The site on the bacterial ribonuclease VapC poses a problem of mixed chemistry. Its largely helical surface sets tryptophans and leucines beside acidic side chains, so a binder has to cover greasy patches without stranding the neighbouring charges.

The target sequence: MTVLADTSVWIDHWQRGNPRLAQLLEGSAVVIHPFVLGEIALGHVTARAEVLADLATLESPRVAEHDEVLALIERRRLWGRGIGWVDAHLLASALLDRIRLWTLDARLARVARELGAAA

The starting nanobody: DVQLVESGGGVVQPGGSLRLSCVASGYTYLIKSTGWYRQAPGKEREKVAHISSDGNTNYADSAKGRFTISRDESKNTVYLQMNSLRPEDTAAYYCRANLYFDTKPYWGQGTLVTVSS

Computed backbone of the complex, before any changes:
Amino acid sequence: MTVLADTSVWIDHWQRGNPRLAQLLEGSAVVIHPFVLGEIALGHVTARAEVLADLATLESPRVAEHDEVLALIERRRLWGRGIGWVDAHLLASALLDRIRLWTLDARLARVARELGAAA
Amino acid sequence: DVQLVESGGGVVQPGGSLRLSCVASGYTYLIKSTGWYRQAPGKEREKVAHISSDGNTNYADSAKGRFTISRDESKNTVYLQMNSLRPEDTAAYYCRANLYFDTKPYWGQGTLVTVSS
Repeated sequence: MTVLADTSVWIDHWQRGNPRLAQLLEGSAVVIHPFVLGEIALGHVTARAEVLADLATLESPRVAEHDEVLALIERRRLWGRGIGWVDAHLLASALLDRIRLWTLDARLARVARELGAAA
Repeated sequence: DVQLVESGGGVVQPGGSLRLSCVASGYTYLIKSTGWYRQAPGKEREKVAHISSDGNTNYADSAKGRFTISRDESKNTVYLQMNSLRPEDTAAYYCRANLYFDTKPYWGQGTLVTVSS
């Protein structure tokens, strides 16, 4: 099962360890969205150069076009749900590539379940 | 997580040899590199030897020519062969691993090496 892990999952892994993420990584079942990589790059990350190099080896899903994400928001009524623009992009990529979005954010997880894209 | 267990320490006379073992368990395919460190009483912990997943090794100057780091992937074990031991090699020896996609190193509990007559 291929999983798109969002920023919250990666932060959890680095703070507390995440056995599920480690298992999926061993099985080459994790993809990283370019926007998640961007969020991580803006944050404070220990061993930054090594971590970013590791993440760059992961496959990425397709990135939806701007207008495709806007269309998704309108058709599925995603506005006012407490999710952000990056979250909407993650949902769009998950749907395009038929992969599952994994997030520790309850609001994003609920939306992902409603769309049939939850991990 | 990864767990590291060291063994093989003990008391040996100057000029003697010991072989330390570090057995890894858990997500061992994520191990990027493994190293041996030591800490003598009242001193800071220092690197002794290092081996990366591609097999490249490096050594502290104090260890070159006397110590050899090696790996047995079938046993998830990294070894430190210590020859021509000197009293100044007396220390607690620790195994350290770095993992891919992780920001922190993992340490074993250590094994004590005493070189004395």

Both chains are numbered sequentially, with no antibody scheme. Every structure and binding outcome here was computed, and none was measured.

In the starting model, the nanobody's CDR1 lay along the target's Pro19 to Glu26 stretch, while its Lys32 formed salt bridges with the target's Glu50 and Asp54. From CDR3, Phe101 packed against the target's Trp10, Leu25, Asp54, Leu55 and Leu58, and its backbone hydrogen-bonded to His13, Trp14 and Asp54.

Round 1 tried T103V, at a CDR3 threonine resting on the target's Trp14 and Thr46. The mutation was predicted to strengthen binding and became the running best. Valine kept the same partners, and trading a hydroxyl for a methyl probably suited the tryptophan ring.

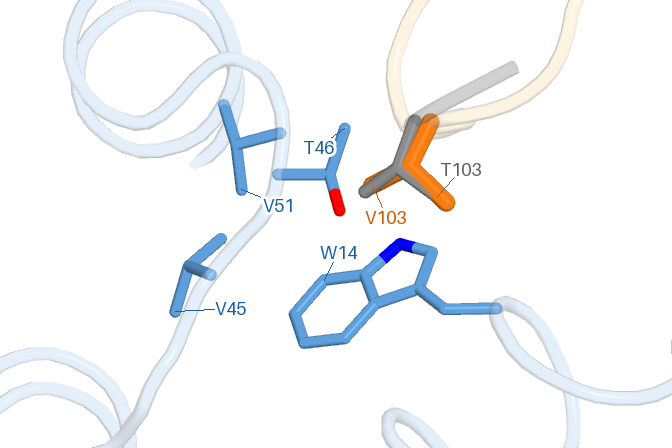
T103V beside the target's Trp14 and Thr46, with the old side chain gray, the new one orange and target residues blue. The close-ups each come from a single predicted structure, whose polar contacts are dashed; the text counts only contacts that most of the models share.

Round 2 combined Y29R/F101Y, changing a CDR1 tyrosine that lay against the target's Glu26 and the phenylalanine among its leucines. This variant was expected to be a much weaker binder. It found no reliable pose, and the pair alone could not show which mutation was responsible.

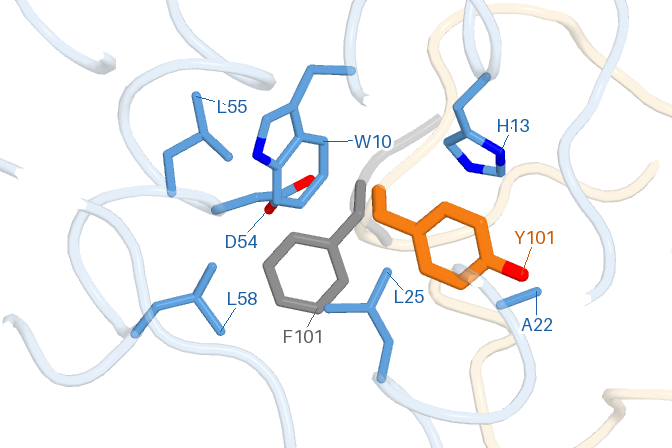
F101Y laid onto the earlier pose, near the target's Trp10, Leu25 and Leu55.

In round 3, D102G removed a CDR3 aspartate that only grazed the target's His13, Trp14 and Val51. Predicted binding weakened sharply, and the complex became uncertain. Such slight contacts hardly explain that; glycine may have loosened the loop that presents Phe101.

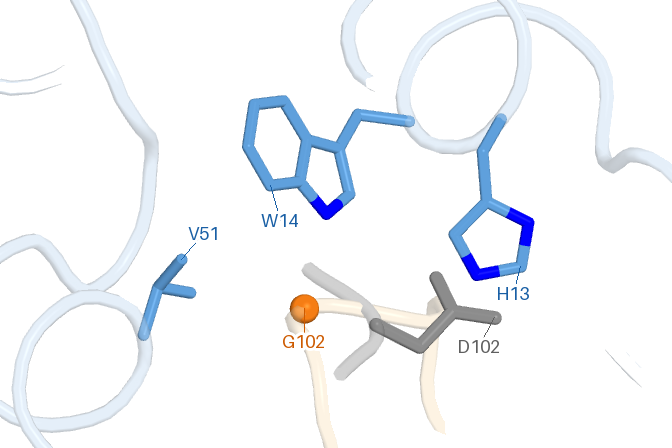
D102G with the target's His13, Trp14 and Val51.

Round 4 took F101Y alone, at the ring held by the target's Trp10 and leucines. It was predicted to weaken binding greatly, leaving no trustworthy pose. The added hydroxyl probably lacked room or a polar partner, and could by itself account for round 2.

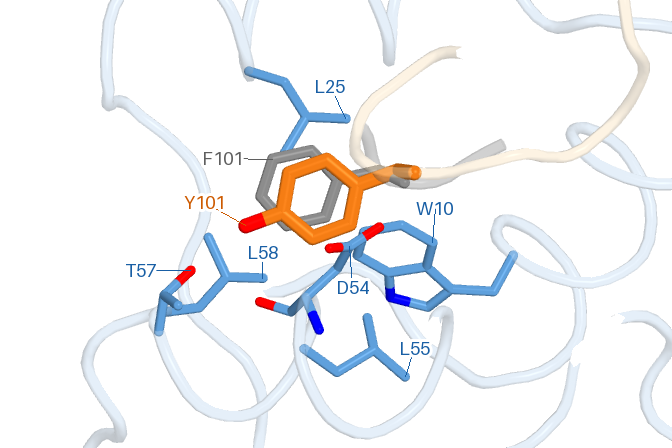
F101Y laid onto the earlier pose, among the target's Trp10, Leu25, Leu55 and Leu58.

Round 5, Y27D/F101L, altered that ring together with CDR1's Tyr27, which hydrogen-bonded to the backbone of the target's Pro19 and covered Ala22 and Gln23. A far weaker binder was expected, with no dependable placement. Leucine may have underfilled the pocket, or aspartate may have been repelled by the target's Glu26.

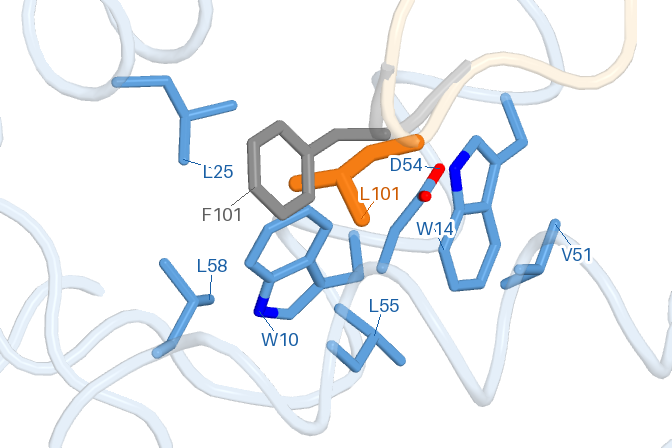
F101L laid onto the earlier pose, near the target's Trp10, Leu25 and Leu55.

Round 6 made L30I, where the CDR1 leucine sat against the target's Ala22, Leu25 and Glu26. Predicted binding weakened severely, and no convincing complex emerged. Isoleucine is just as greasy but branches nearer the backbone, which suggests that shape mattered here.

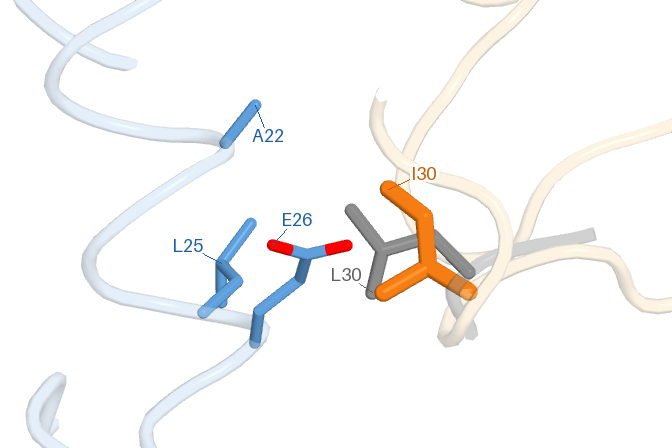
L30I with the target's Ala22, Leu25 and Glu26.

Y27W/K32Q, in round 7, replaced the tyrosine over the target's Pro19, Ala22 and Gln23 and the lysine paired with its Asp54. The variant was expected to bind much more weakly and could not be placed with confidence. Glutamine cannot form a salt bridge, though the bulkier tryptophan might equally have interfered.

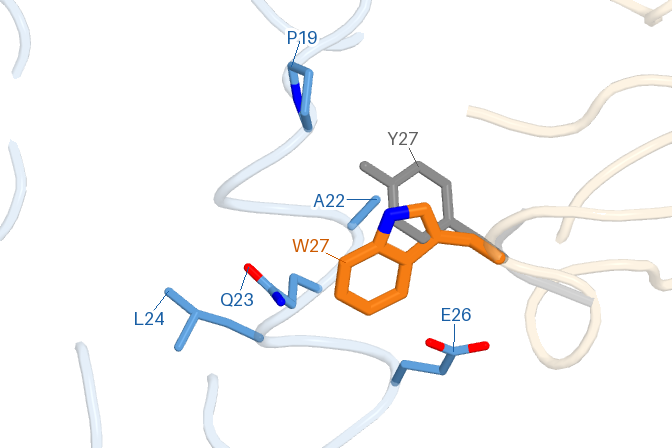
Y27W laid onto the earlier pose, beside the target's Pro19, Ala22 and Gln23.

Round 8 brought L99R/F101V to CDR3, where Leu99 just brushed the target's Asp54 and Phe101 filled the hydrophobic pocket. The pair was predicted to weaken binding heavily, and its pose was unresolved. Valine was plausibly too short for the pocket, but arginine's share is unknown.

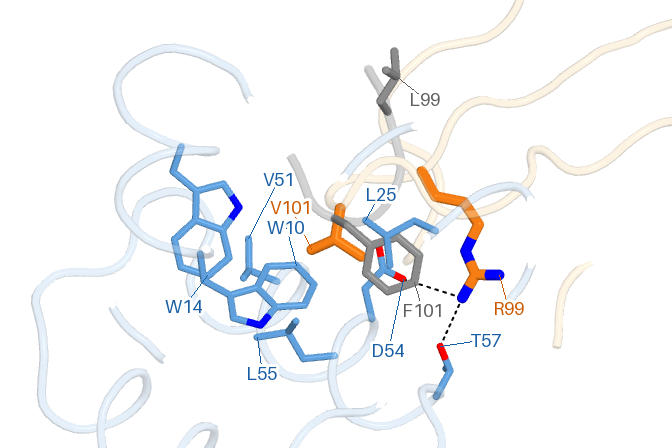
L99R/F101V with the target's Trp10, Leu25, Asp54 and Leu55.

Round 9 tested Y29K/D102F, at the tyrosine on the target's Glu26 and the aspartate skimming its His13, Trp14 and Val51. This design was expected to be a much stronger binder and became the running best. Lys29 kept the packing and backbone hydrogen bond to Glu26, while Phe102 settled against His13 and Ala22. New aromatic packing and a positive charge near the glutamate could both have helped, but neither mutation was tried alone.

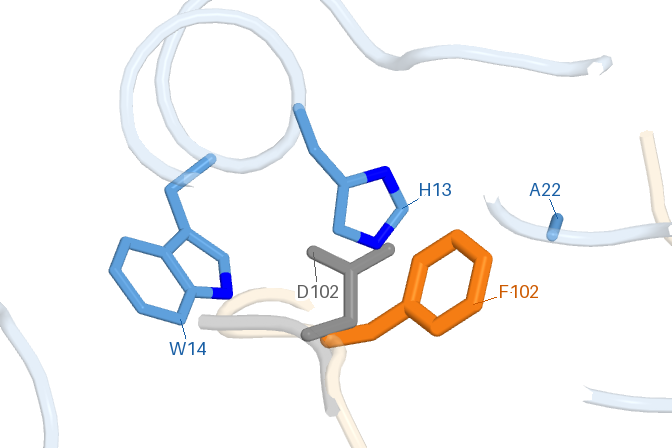
D102F with the target's His13, Trp14 and Ala22.

In round 10, F101I/V103L changed the pocket phenylalanine and the valine on the target's Trp14 and Thr46. Much weaker binding was predicted, without a credible pose. Isoleucine probably could not reproduce the broad, flat ring, although the longer leucine may have contributed.

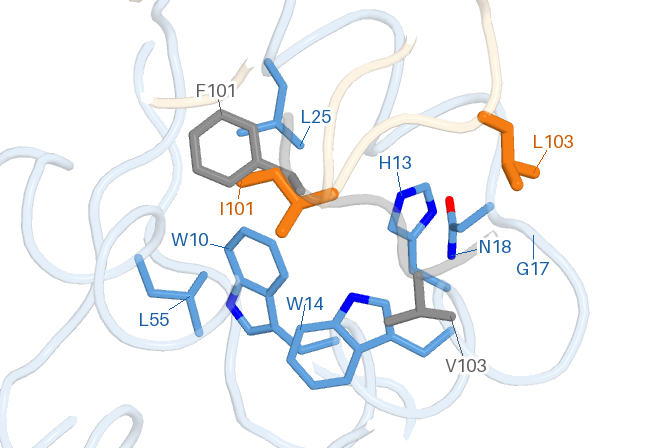
F101I/V103L with the target's Trp10, His13, Trp14 and Leu25.

Round 11, Y100F, took the hydroxyl off a CDR3 tyrosine leaning on the target's Asp54. Predicted binding was essentially unchanged, and the running best stood. Phenylalanine made the same contact, so the hydroxyl apparently added little.

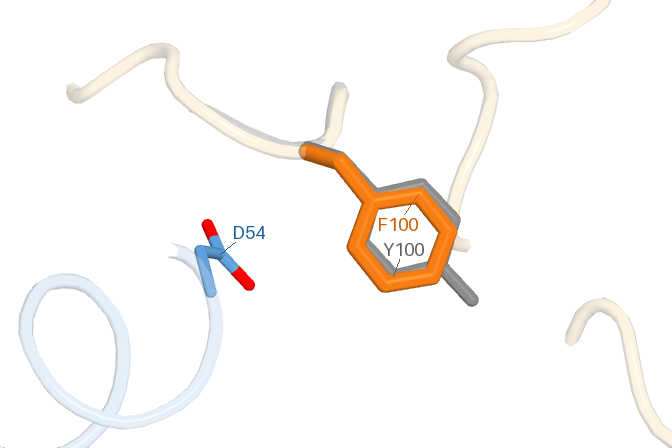
Y100F against the target's Asp54.

Round 12 paired K32H/V103W, at the lysine bridging to the target's Asp54 and the valine beside its Trp14 and Thr46. The result was expected to be a far weaker binder, and it had no settled pose. Histidine is short and mostly neutral, while tryptophan may have crowded the valine's space; either could explain the loss.

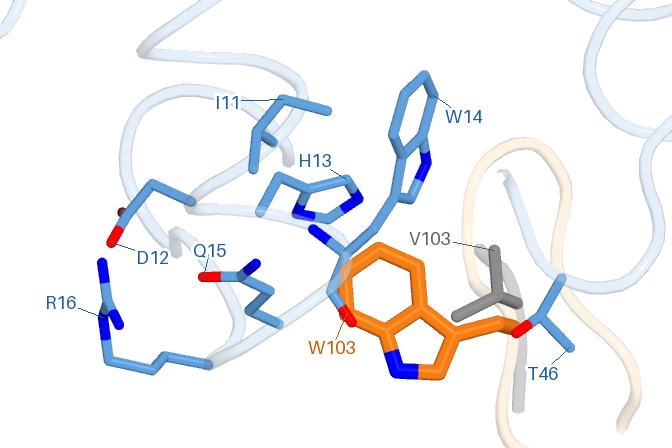
V103W laid onto the earlier pose, near the target's His13, Trp14 and Thr46.

Round 13 introduced Y27K/K32H, replacing the tyrosine that now rested on the target's Ala22 and Gln23, and the same bridging lysine. Predicted binding weakened drastically, with the placement again unclear. A lost salt bridge would link this with rounds 7 and 12, though Lys32 was never changed alone.

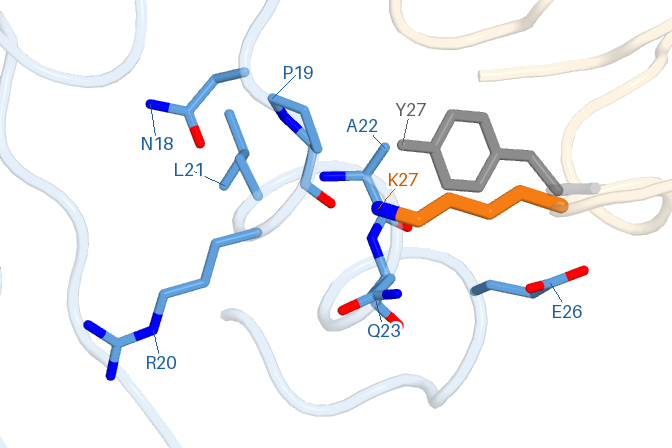
Y27K laid onto the earlier pose, near the target's Ala22, Gln23 and Glu26.

For round 14, L30P/Y100F changed the leucine on the target's Ala22, Leu25 and Glu26 and the tyrosine on its Asp54. Together they were predicted to weaken binding markedly, and yielded no firm pose. Since Y100F alone was neutral, proline was the likely cause, perhaps by distorting CDR1 and giving up the leucine's fit.

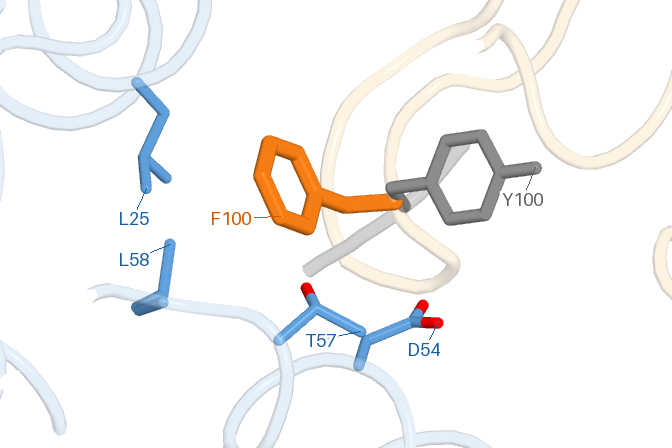
Y100F with the target's Leu25, Asp54, Thr57 and Leu58.

Round 15 used Y100F/K104W, joining the tyrosine on the target's Asp54 with a CDR3 lysine that had no consistent target contact. The variant was expected to be a stronger binder, and both mutations entered the running best. Phe100 stayed on Asp54, and Trp104 spread over the target's His13, Trp14 and Gly17, although the nanobody's Leu30 lost touch with Ala22. Given the neutral Y100F, the gain probably came from the indole covering additional surface.

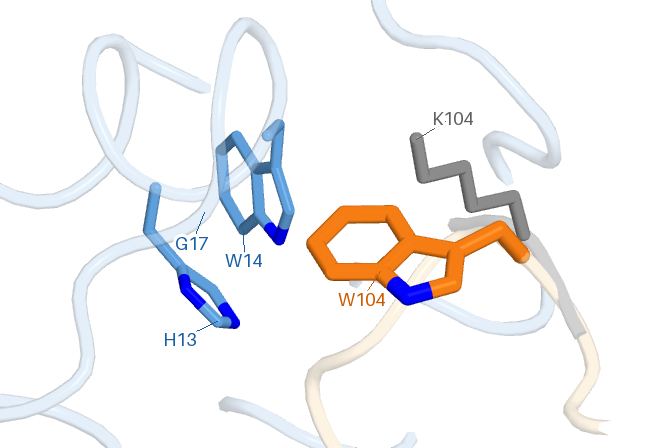
K104W with the target's His13, Trp14 and Gly17.

Round 16 tried L30R, at the leucine still packed against the target's Leu25 and Glu26. It was predicted to weaken binding substantially and was dropped. Arginine stayed against Glu26 and hydrogen-bonded to the target's Ser28 and Leu25 backbone, but no longer packed on Leu25. Polar bonds apparently could not replace leucine's hydrophobic fit.

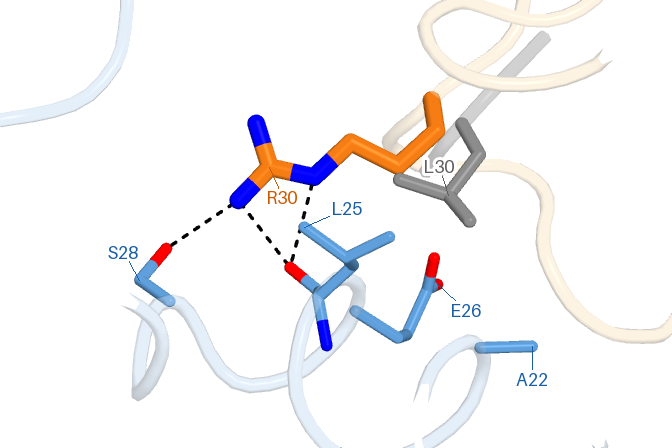
L30R with the target's Ala22, Leu25, Glu26 and Ser28.

The best design overall came from round 15 and carried Y29K/Y100F/D102F/T103V/K104W. Its interface was modelled with confidence, and it was expected to be a much stronger binder than the starting nanobody.

Its sequence: DVQLVESGGGVVQPGGSLRLSCVASGYTKLIKSTGWYRQAPGKEREKVAHISSDGNTNYADSAKGRFTISRDESKNTVYLQMNSLRPEDTAAYYCRANLFFFVWPYWGQGTLVTVSS

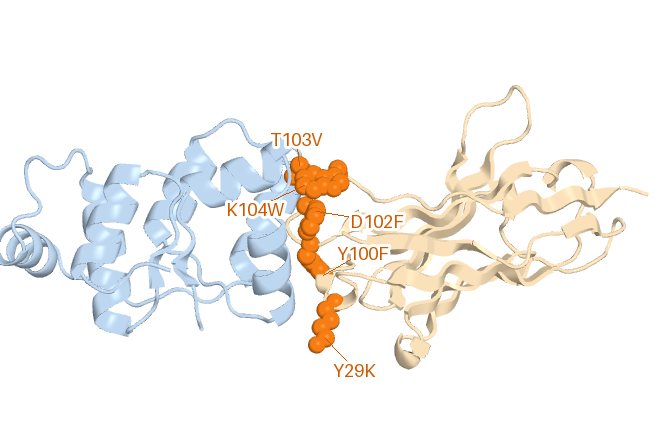
The final complex, with the target pale blue, the binder pale orange and the changed side chains as orange spheres.

For this target, the predictions favor a phenylalanine at binder position 101, seated among the target's Trp10 and leucines with its backbone hydrogen-bonded at the rim. Around the target's His13 and Trp14 they favor nonpolar cover, with aromatic rings at binder positions 102 and 104 and a compact valine at 103. Position 100 accepts either tyrosine or phenylalanine.

In CDR1 they favor leucine at 30 against the target's Leu25, and backbone hydrogen bonds from positions 28 and 29 to its Glu26. Lysine at 29, tyrosine at 27 and the Lys32 salt bridges to the target's Glu50 and Asp54 also look worth keeping, though that evidence comes only from paired mutations. The predictions argue against a hydroxyl at 101, glycine at 102, and isoleucine, proline or arginine at 30. Less directly, they discourage aliphatic side chains at 101 and anything larger than valine at 103.